# Nanobody substitutions at the surface of a DUF2087 protein

The target is a DUF2087 domain-containing protein from Mycoplasmatota, possibly a single domain of it. Its site combines strand and loop residues with helical residues at the margin. All structures and outcomes here are computed, so every statement about binding is a prediction from a modeled interface.

Target sequence: MKFDISDDDFNAFLETYVLSRTPLKFKEVPAKEKRKYMMLCMIIHHIDPTKIYHEFELNDILKPMVDDYVMIRRYLVDYGFLNREIDGSKYWVDCDLTEYSKFNKA

Starting nanobody (VHH) sequence: QVQLVESGGGSVQAGGSLRLSCAASGNVSNIKRIGWFRQAPGKEREGVAALLIKYGIPYYADSVKGRFTVSLDNAKNTVYLQMNSLKPEDTALYYCAALYREYDDSSGRFYPKYYWGQGTQVTVSA

Backbone model:
């Protein structure tokens, strides 16, 4: 993991930035990088690691979660959660989801 | 370059088992991920299982969890898909695909690209 995230850090993030967990929805994209990272750690569990996505399919998953879903899609790639083909047409999970298991729980 | 050869398809009754093989040859050191996909008639191709080679971490579609197991034989460069408790809805053409890091001369960078096998048919009768 990029950051050392305590349970207190995550609980504070949940209270401040998460509107709903079922369905997953965020108030806004956090300004601070550690909080953005926690948001990405939650989102990755909603992306099927066996699928290859067209960009529009991935957008359809992200759009209900946050207003600036394009920014989040880019962060998911930049932080190494997803990877993509050179032309940007296809995306897939490129990380060990077990590293982020604590962000998948209530 | 890498070549993928699937084998092990066939016909089986519901509740039966099959083991698919995906043998990789050529420059296999650049393979990052091997995935199993399937396509039933009139449906889109869907992901079934994936294996991240570096970590040995498997992933499964919800529809096959607990029934299918992916594994790797490093000595043979072969990925297996063990399919147990087969159902008629598992009937499909099964493909393996390798995520290969390919060098692009024009950019001087490595880029990921999927290479596909030709597929092997699995038929499960009621």

Numbering is sequential along each chain, not by an antibody scheme. At the start, the binder's CDR1 and CDR2 meet the target around P49 and V93 to L97, CDR3 reaches target W92 and I86, and framework residues lie against target I52. All substitutions are in the binder.

## 1. I57->N

Taken alone, the I57->N variant is predicted to bind far less tightly than the starting design. In CDR2, I57 rests against target D96, whereas the variant has no reliable modeled placement. Although the neighbor is acidic, the position probably needs nonpolar contact that an amide supplies poorly. I57 stays.

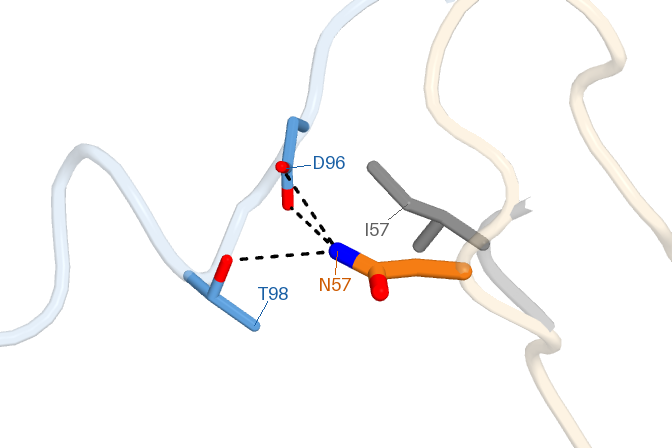
I57->N near target D96 and T98, with the old side chain gray, the new one orange and target residues blue. In every panel, a dashed line is a polar contact in that particular model; the description keeps to bonds found in a majority of the models.

## 2. Y59->L + Y111->D

After Y59->L + Y111->D, the binder is predicted to show a large loss in affinity. Y59 in CDR2 lies against target P49 and L97 and hydrogen-bonds to the backbone of C95 and L97, while Y111 in CDR3 touches target I86. Leucine has no hydroxyl, and aspartate puts charge by a nonpolar neighbor, so either could explain the failure to dock convincingly. Both are discarded.

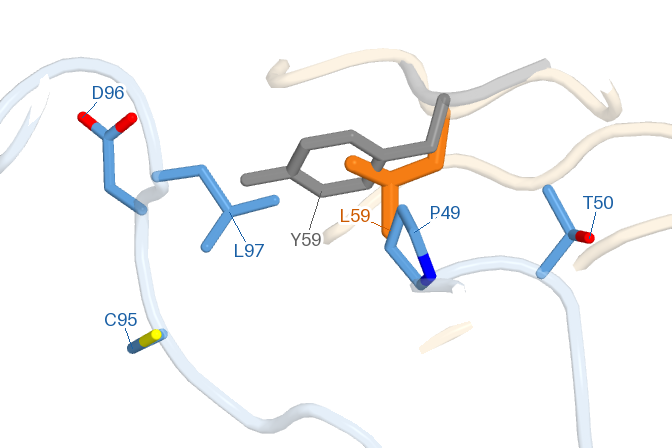
Y59->L, overlaid on the earlier pose, near target P49, C95 and L97.

## 3. Y111->F

The Y111->F variant has predicted binding on par with the starting design. Phenylalanine preserves the contact with target I86, suggesting that the hydroxyl contributes little. The substitution is not carried forward.

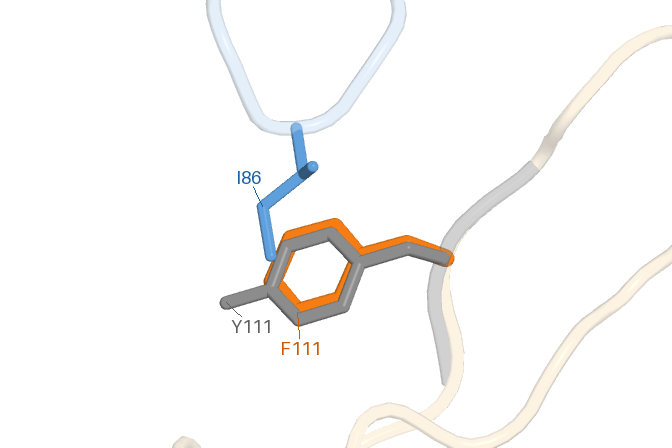
Y111->F beside target I86.

## 4. L99->F

With L99->F, binding is expected to decrease. L99 in CDR3 sits against target W92, and the phenylalanine variant yields no trustworthy pose. A larger, rigid ring may fit this space poorly despite being hydrophobic. L99 stays.

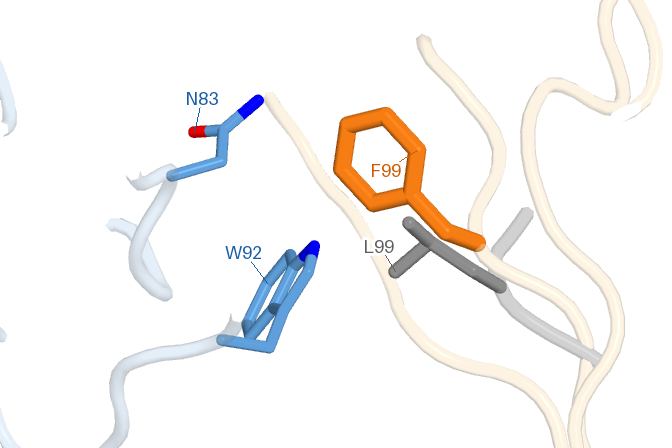
L99->F near target N83 and W92.

## 5. P112->N

The P112->N variant is predicted to form a tighter complex than the starting design. Like proline, asparagine at this CDR3 position contacts target W92, but it adds a hydrogen bond to target N83, a plausible source of the gain. Elsewhere, binder L52 gains contact with target C95, and binder R33 loses its hydrogen bond to the target V93 backbone. This becomes the best design so far.

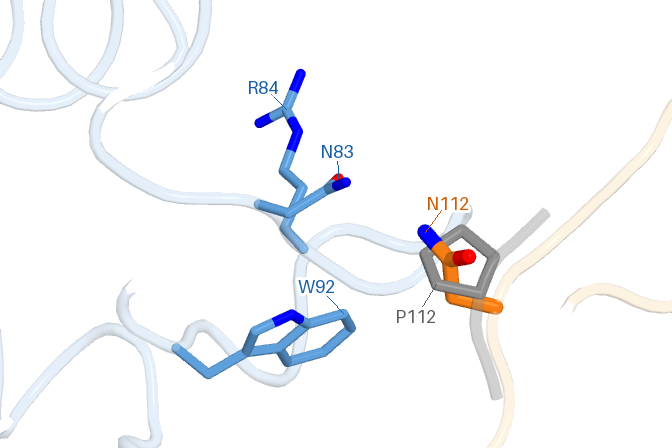
P112->N near target N83, R84 and W92.

## 6. N30->S + Y55->L + I57->T + L99->I

Once N30->S + Y55->L + I57->T + L99->I is in the sequence, predicted affinity is much lower. N30 in CDR1 has no persistent target contact, but Y55 in CDR2 lies over target C95 and D96, I57 meets D96, and L99 meets W92. With three contacting side chains altered, the loss of a dependable pose cannot be assigned to one. None is retained.

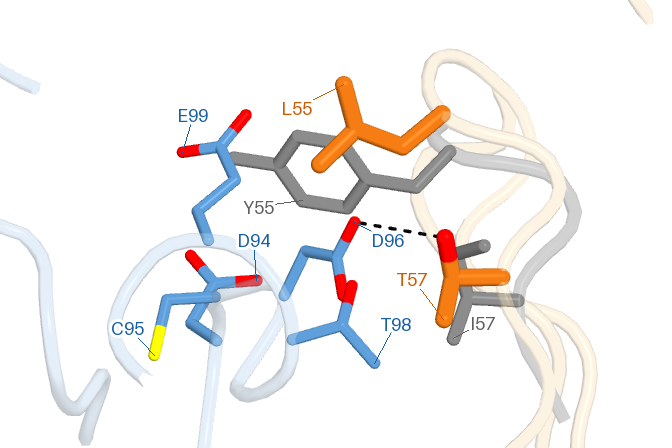
Y55->L + I57->T near target D94, C95 and D96.

## 7. R33->F + Y55->R + I57->Y + N112->S

The R33->F + Y55->R + I57->Y + N112->S variant is expected to bind far less tightly than the best design so far. R33 in CDR1 contacts target W92 and hydrogen-bonds to the P49 backbone, a bond that a phenylalanine side chain cannot make. The other substitutions reshape the contacts with target C95, D96 and N83. No clear pose emerges, the causes are inseparable, and the set is dropped.

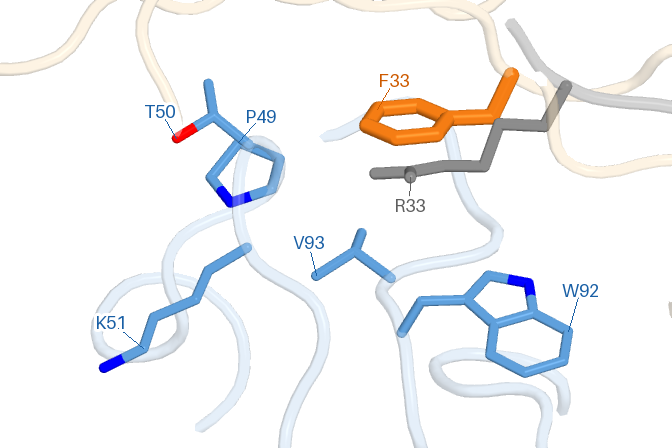
R33->F near target P49, W92 and V93.

## 8. Y59->R + Y111->R

After Y59->R + Y111->R, a large loss in affinity is predicted, and the binder's placement is uncertain. Arginine can donate hydrogen bonds, but here two flexible, charged chains replace rings that rest on target P49, L97 and I86. These nonpolar neighbors probably suit the rings better, and both tyrosines stay.

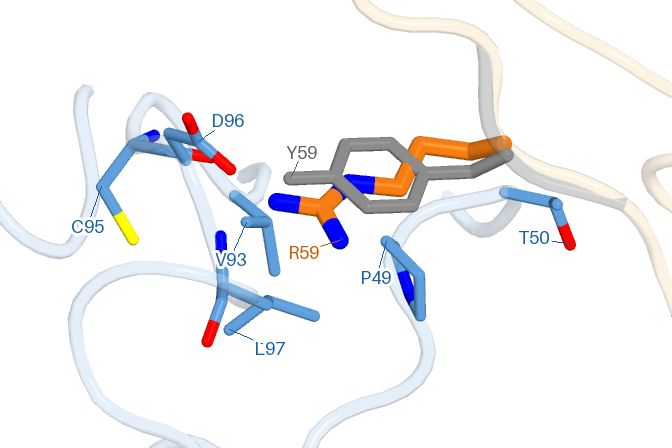
Y59->R, overlaid on the earlier pose, near target P49, C95 and L97.

## 9. R33->W + A50->T + L52->V + Y111->V

For R33->W + A50->T + L52->V + Y111->V, modeled binding is much weaker than that of the best design so far. Besides replacing R33, the set enlarges A50, a CDR2 residue that only grazes target P49 and T50. It also shortens the side chains meeting target D94 and C95 (L52) and I86 (Y111). Crowding or lost contact could explain the unresolved pose, and the set is dropped.

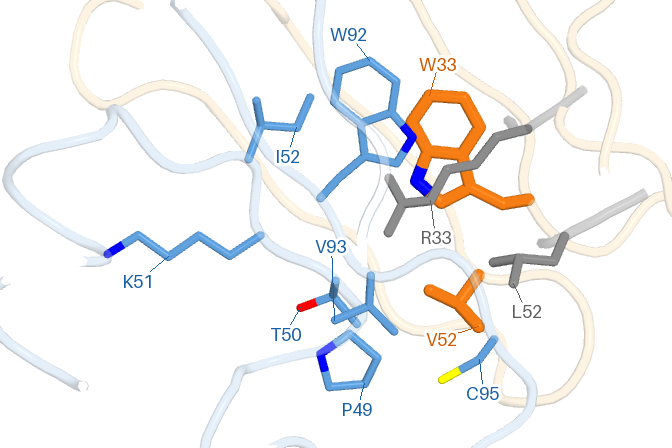
R33->W + L52->V near target P49, W92, V93 and C95.

## 10. L52->E

With L52->E, binding is expected to decrease sharply. Binder L52 lies against target D94 and C95, whereas the glutamate variant finds no settled placement. The likely reason is that a carboxylate beside D94 replaces nonpolar contact with charge repulsion. L52 stays.

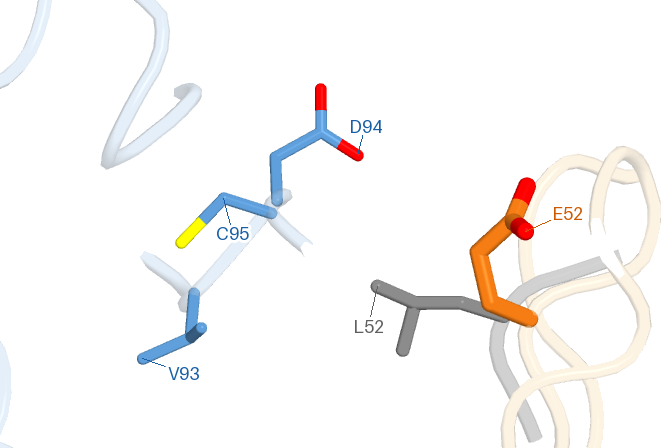
L52->E, overlaid on the earlier pose, near target V93, D94 and C95.

## 11. Y111->F + K113->Y

The Y111->F + K113->Y variant is predicted to bind less tightly than the best design so far. F111 still meets target I86, and neither residue at CDR3 position 113 holds a target contact, but framework W116 loses contact with target I52. Because Y111->F was neutral in the starting design, an indirect effect of K113->Y is possible, though not tested alone. Neither is kept.

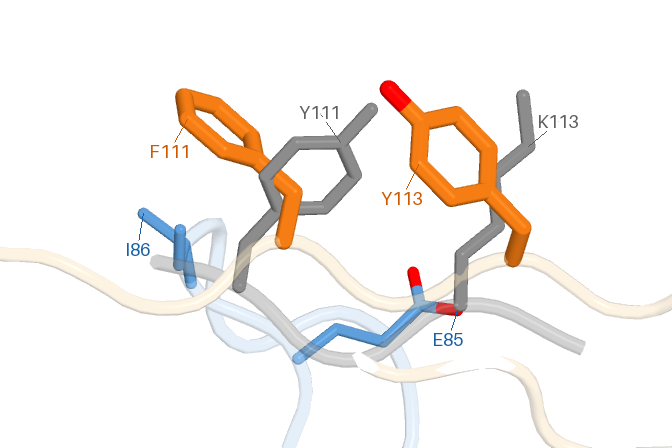
Y111->F + K113->Y near target E85 and I86.

## 12. Y55->K

Once Y55->K is in the sequence, predicted affinity is lower. Lysine forms a salt bridge with target E99 but gives up the ring's contacts with C95 and D96. Binder L52 also loses target D94 and C95, and binder R33 loses W92. One salt bridge apparently does not repay this loss of close contact, so Y55 stays.

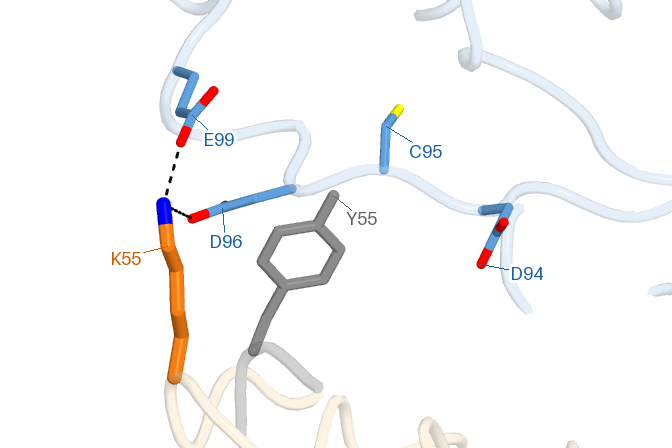
Y55->K near target C95, D96 and E99.

## 13. I57->V + Y114->W

The I57->V + Y114->W variant is predicted to bind more tightly than the best design so far. Valine keeps the nonpolar contact with target D96, and tryptophan in CDR3 keeps those with target I52 and W92. Binder R33 regains its hydrogen bond to the V93 backbone. The larger ring may cover the hydrophobic patch better, but neither substitution is tested alone. Both are carried forward.

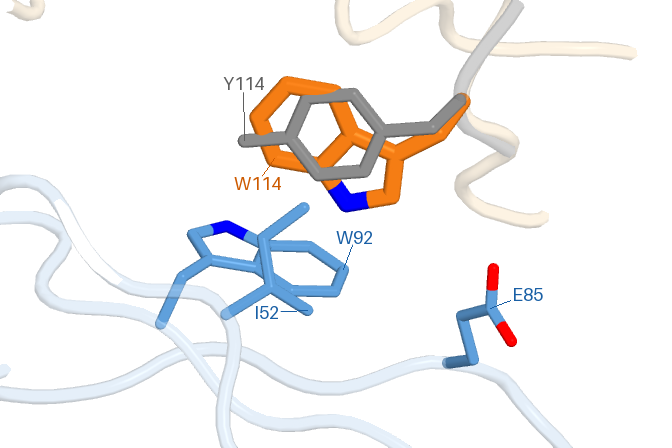
Y114->W near target I52, E85 and W92.

## 14. N30->S + F110->Y

After N30->S + F110->Y, the binder is predicted to gain affinity. Neither position, in CDR1 and CDR3 respectively, holds a lasting target contact before or after, so the contacts do not explain the result. Both are carried forward.

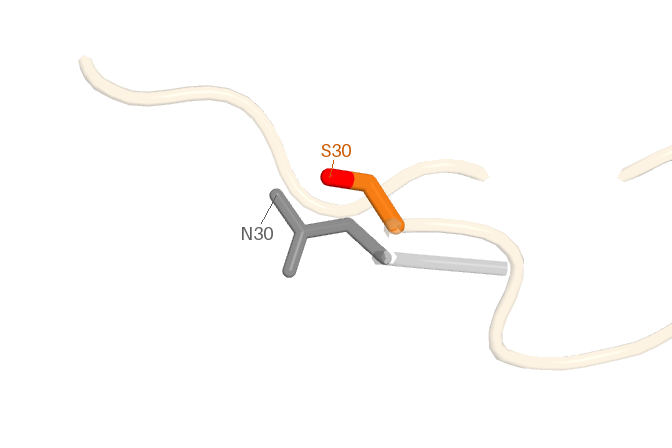
N30->S, with no target residue close enough to draw.

## 15. Y59->K + N112->Y

For Y59->K + N112->Y, modeled binding is much weaker than that of the best design so far, with no credible pose. Lysine removes the ring and hydroxyl that engage target P49, C95 and L97. Tyrosine adds bulk where N112 contacts target W92 and hydrogen-bonds to N83 and, by now, the R84 backbone. Either could be responsible, and both are discarded.

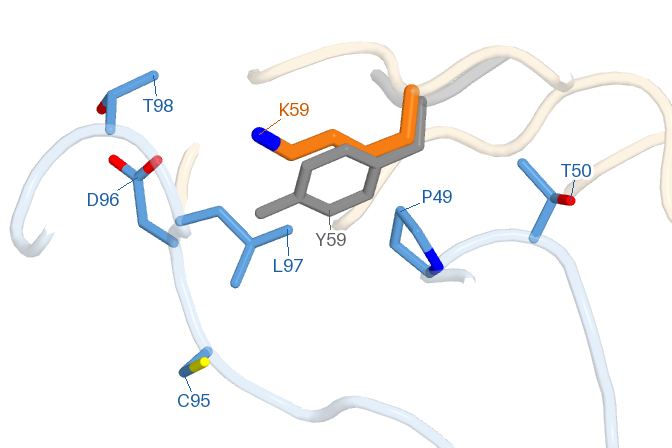
Y59->K near target P49, C95 and L97.

## 16. V28->T + P58->T + E102->L + R109->Q

With V28->T + P58->T + E102->L + R109->Q, binding is expected to increase. These positions span all three CDRs, and none steadily touches the target before or after. Binder Y55 gains contact with target D94 and a hydrogen bond to its backbone, while binder L52 loses C95 and framework E44 comes close to the like-charged target E57. An indirect adjustment of the loops may underlie the gain, but no single substitution can be credited. All four are carried forward.

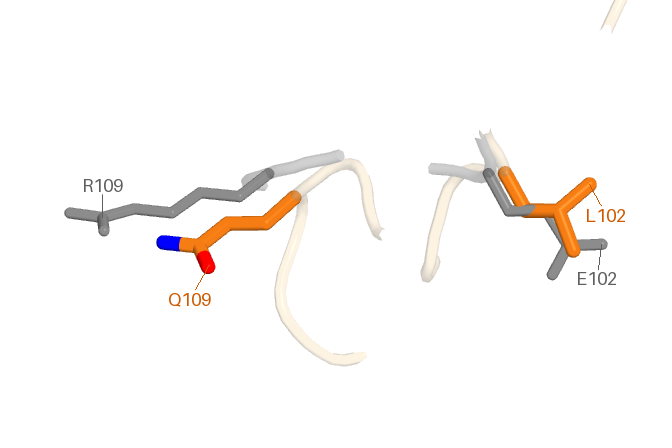
E102->L + R109->Q, with no target residue close enough to draw.

## 17. N112->K

The N112->K variant is predicted to bind about as tightly as the best design so far. Lysine keeps the hydrogen bond to target N83 but lacks the contacts with R84 and W92, suggesting that N83 is the more important partner. N112 stays.

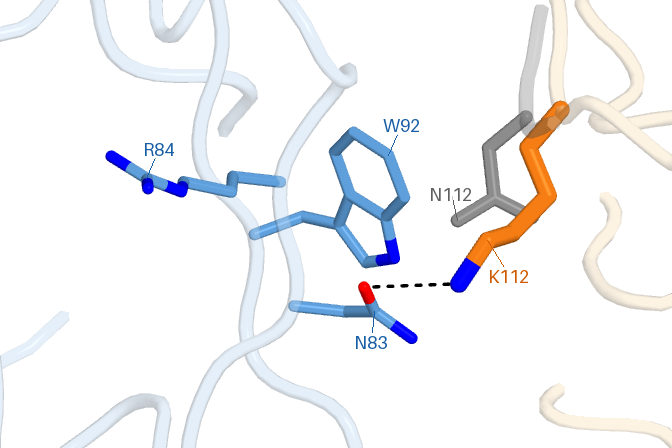
N112->K near target N83, R84 and W92.

## Final design and preferences of the target

The best design overall is variant 16, which has a confidently modeled interface and is predicted to bind far more tightly than the start. It carries V28->T + N30->S + I57->V + P58->T + E102->L + R109->Q + F110->Y + P112->N + Y114->W.

Final sequence: QVQLVESGGGSVQAGGSLRLSCAASGNTSSIKRIGWFRQAPGKEREGVAALLIKYGVTYYADSVKGRFTVSLDNAKNTVYLQMNSLKPEDTALYYCAALYRLYDDSSGQYYNKWYWGQGTQVTVSA

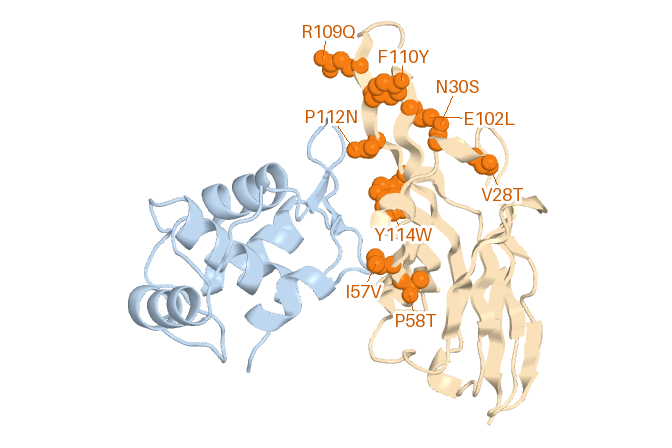
The final complex, with the target pale blue, the binder pale orange and side chains that differ from the start as orange spheres.

The predictions favor hydrophobic cover of target I52 and W92. Binder F37, W114 and W116 meet I52, while L99, W114 and R33 meet W92. Polar anchors border this patch: R33 bonds to the target backbone at P49 and V93, and the W114 backbone bonds to target E85. Position 112 favors a hydrogen-bonding partner for target N83, either asparagine or lysine.

Along target D94 to L97, the predictions favor uncharged side chains despite the local acidity: leucine at binder position 52, a branched aliphatic residue at 57, and tyrosines at 55 and 59, which combine ring contact with hydrogen bonds to the target backbone. Every variant replacing R33 or Y59 is predicted to bind far less tightly, although each also carries other substitutions. The clearest changes to avoid, each tested alone, are an acid at 52, lysine at 55, asparagine at 57 and phenylalanine at 99.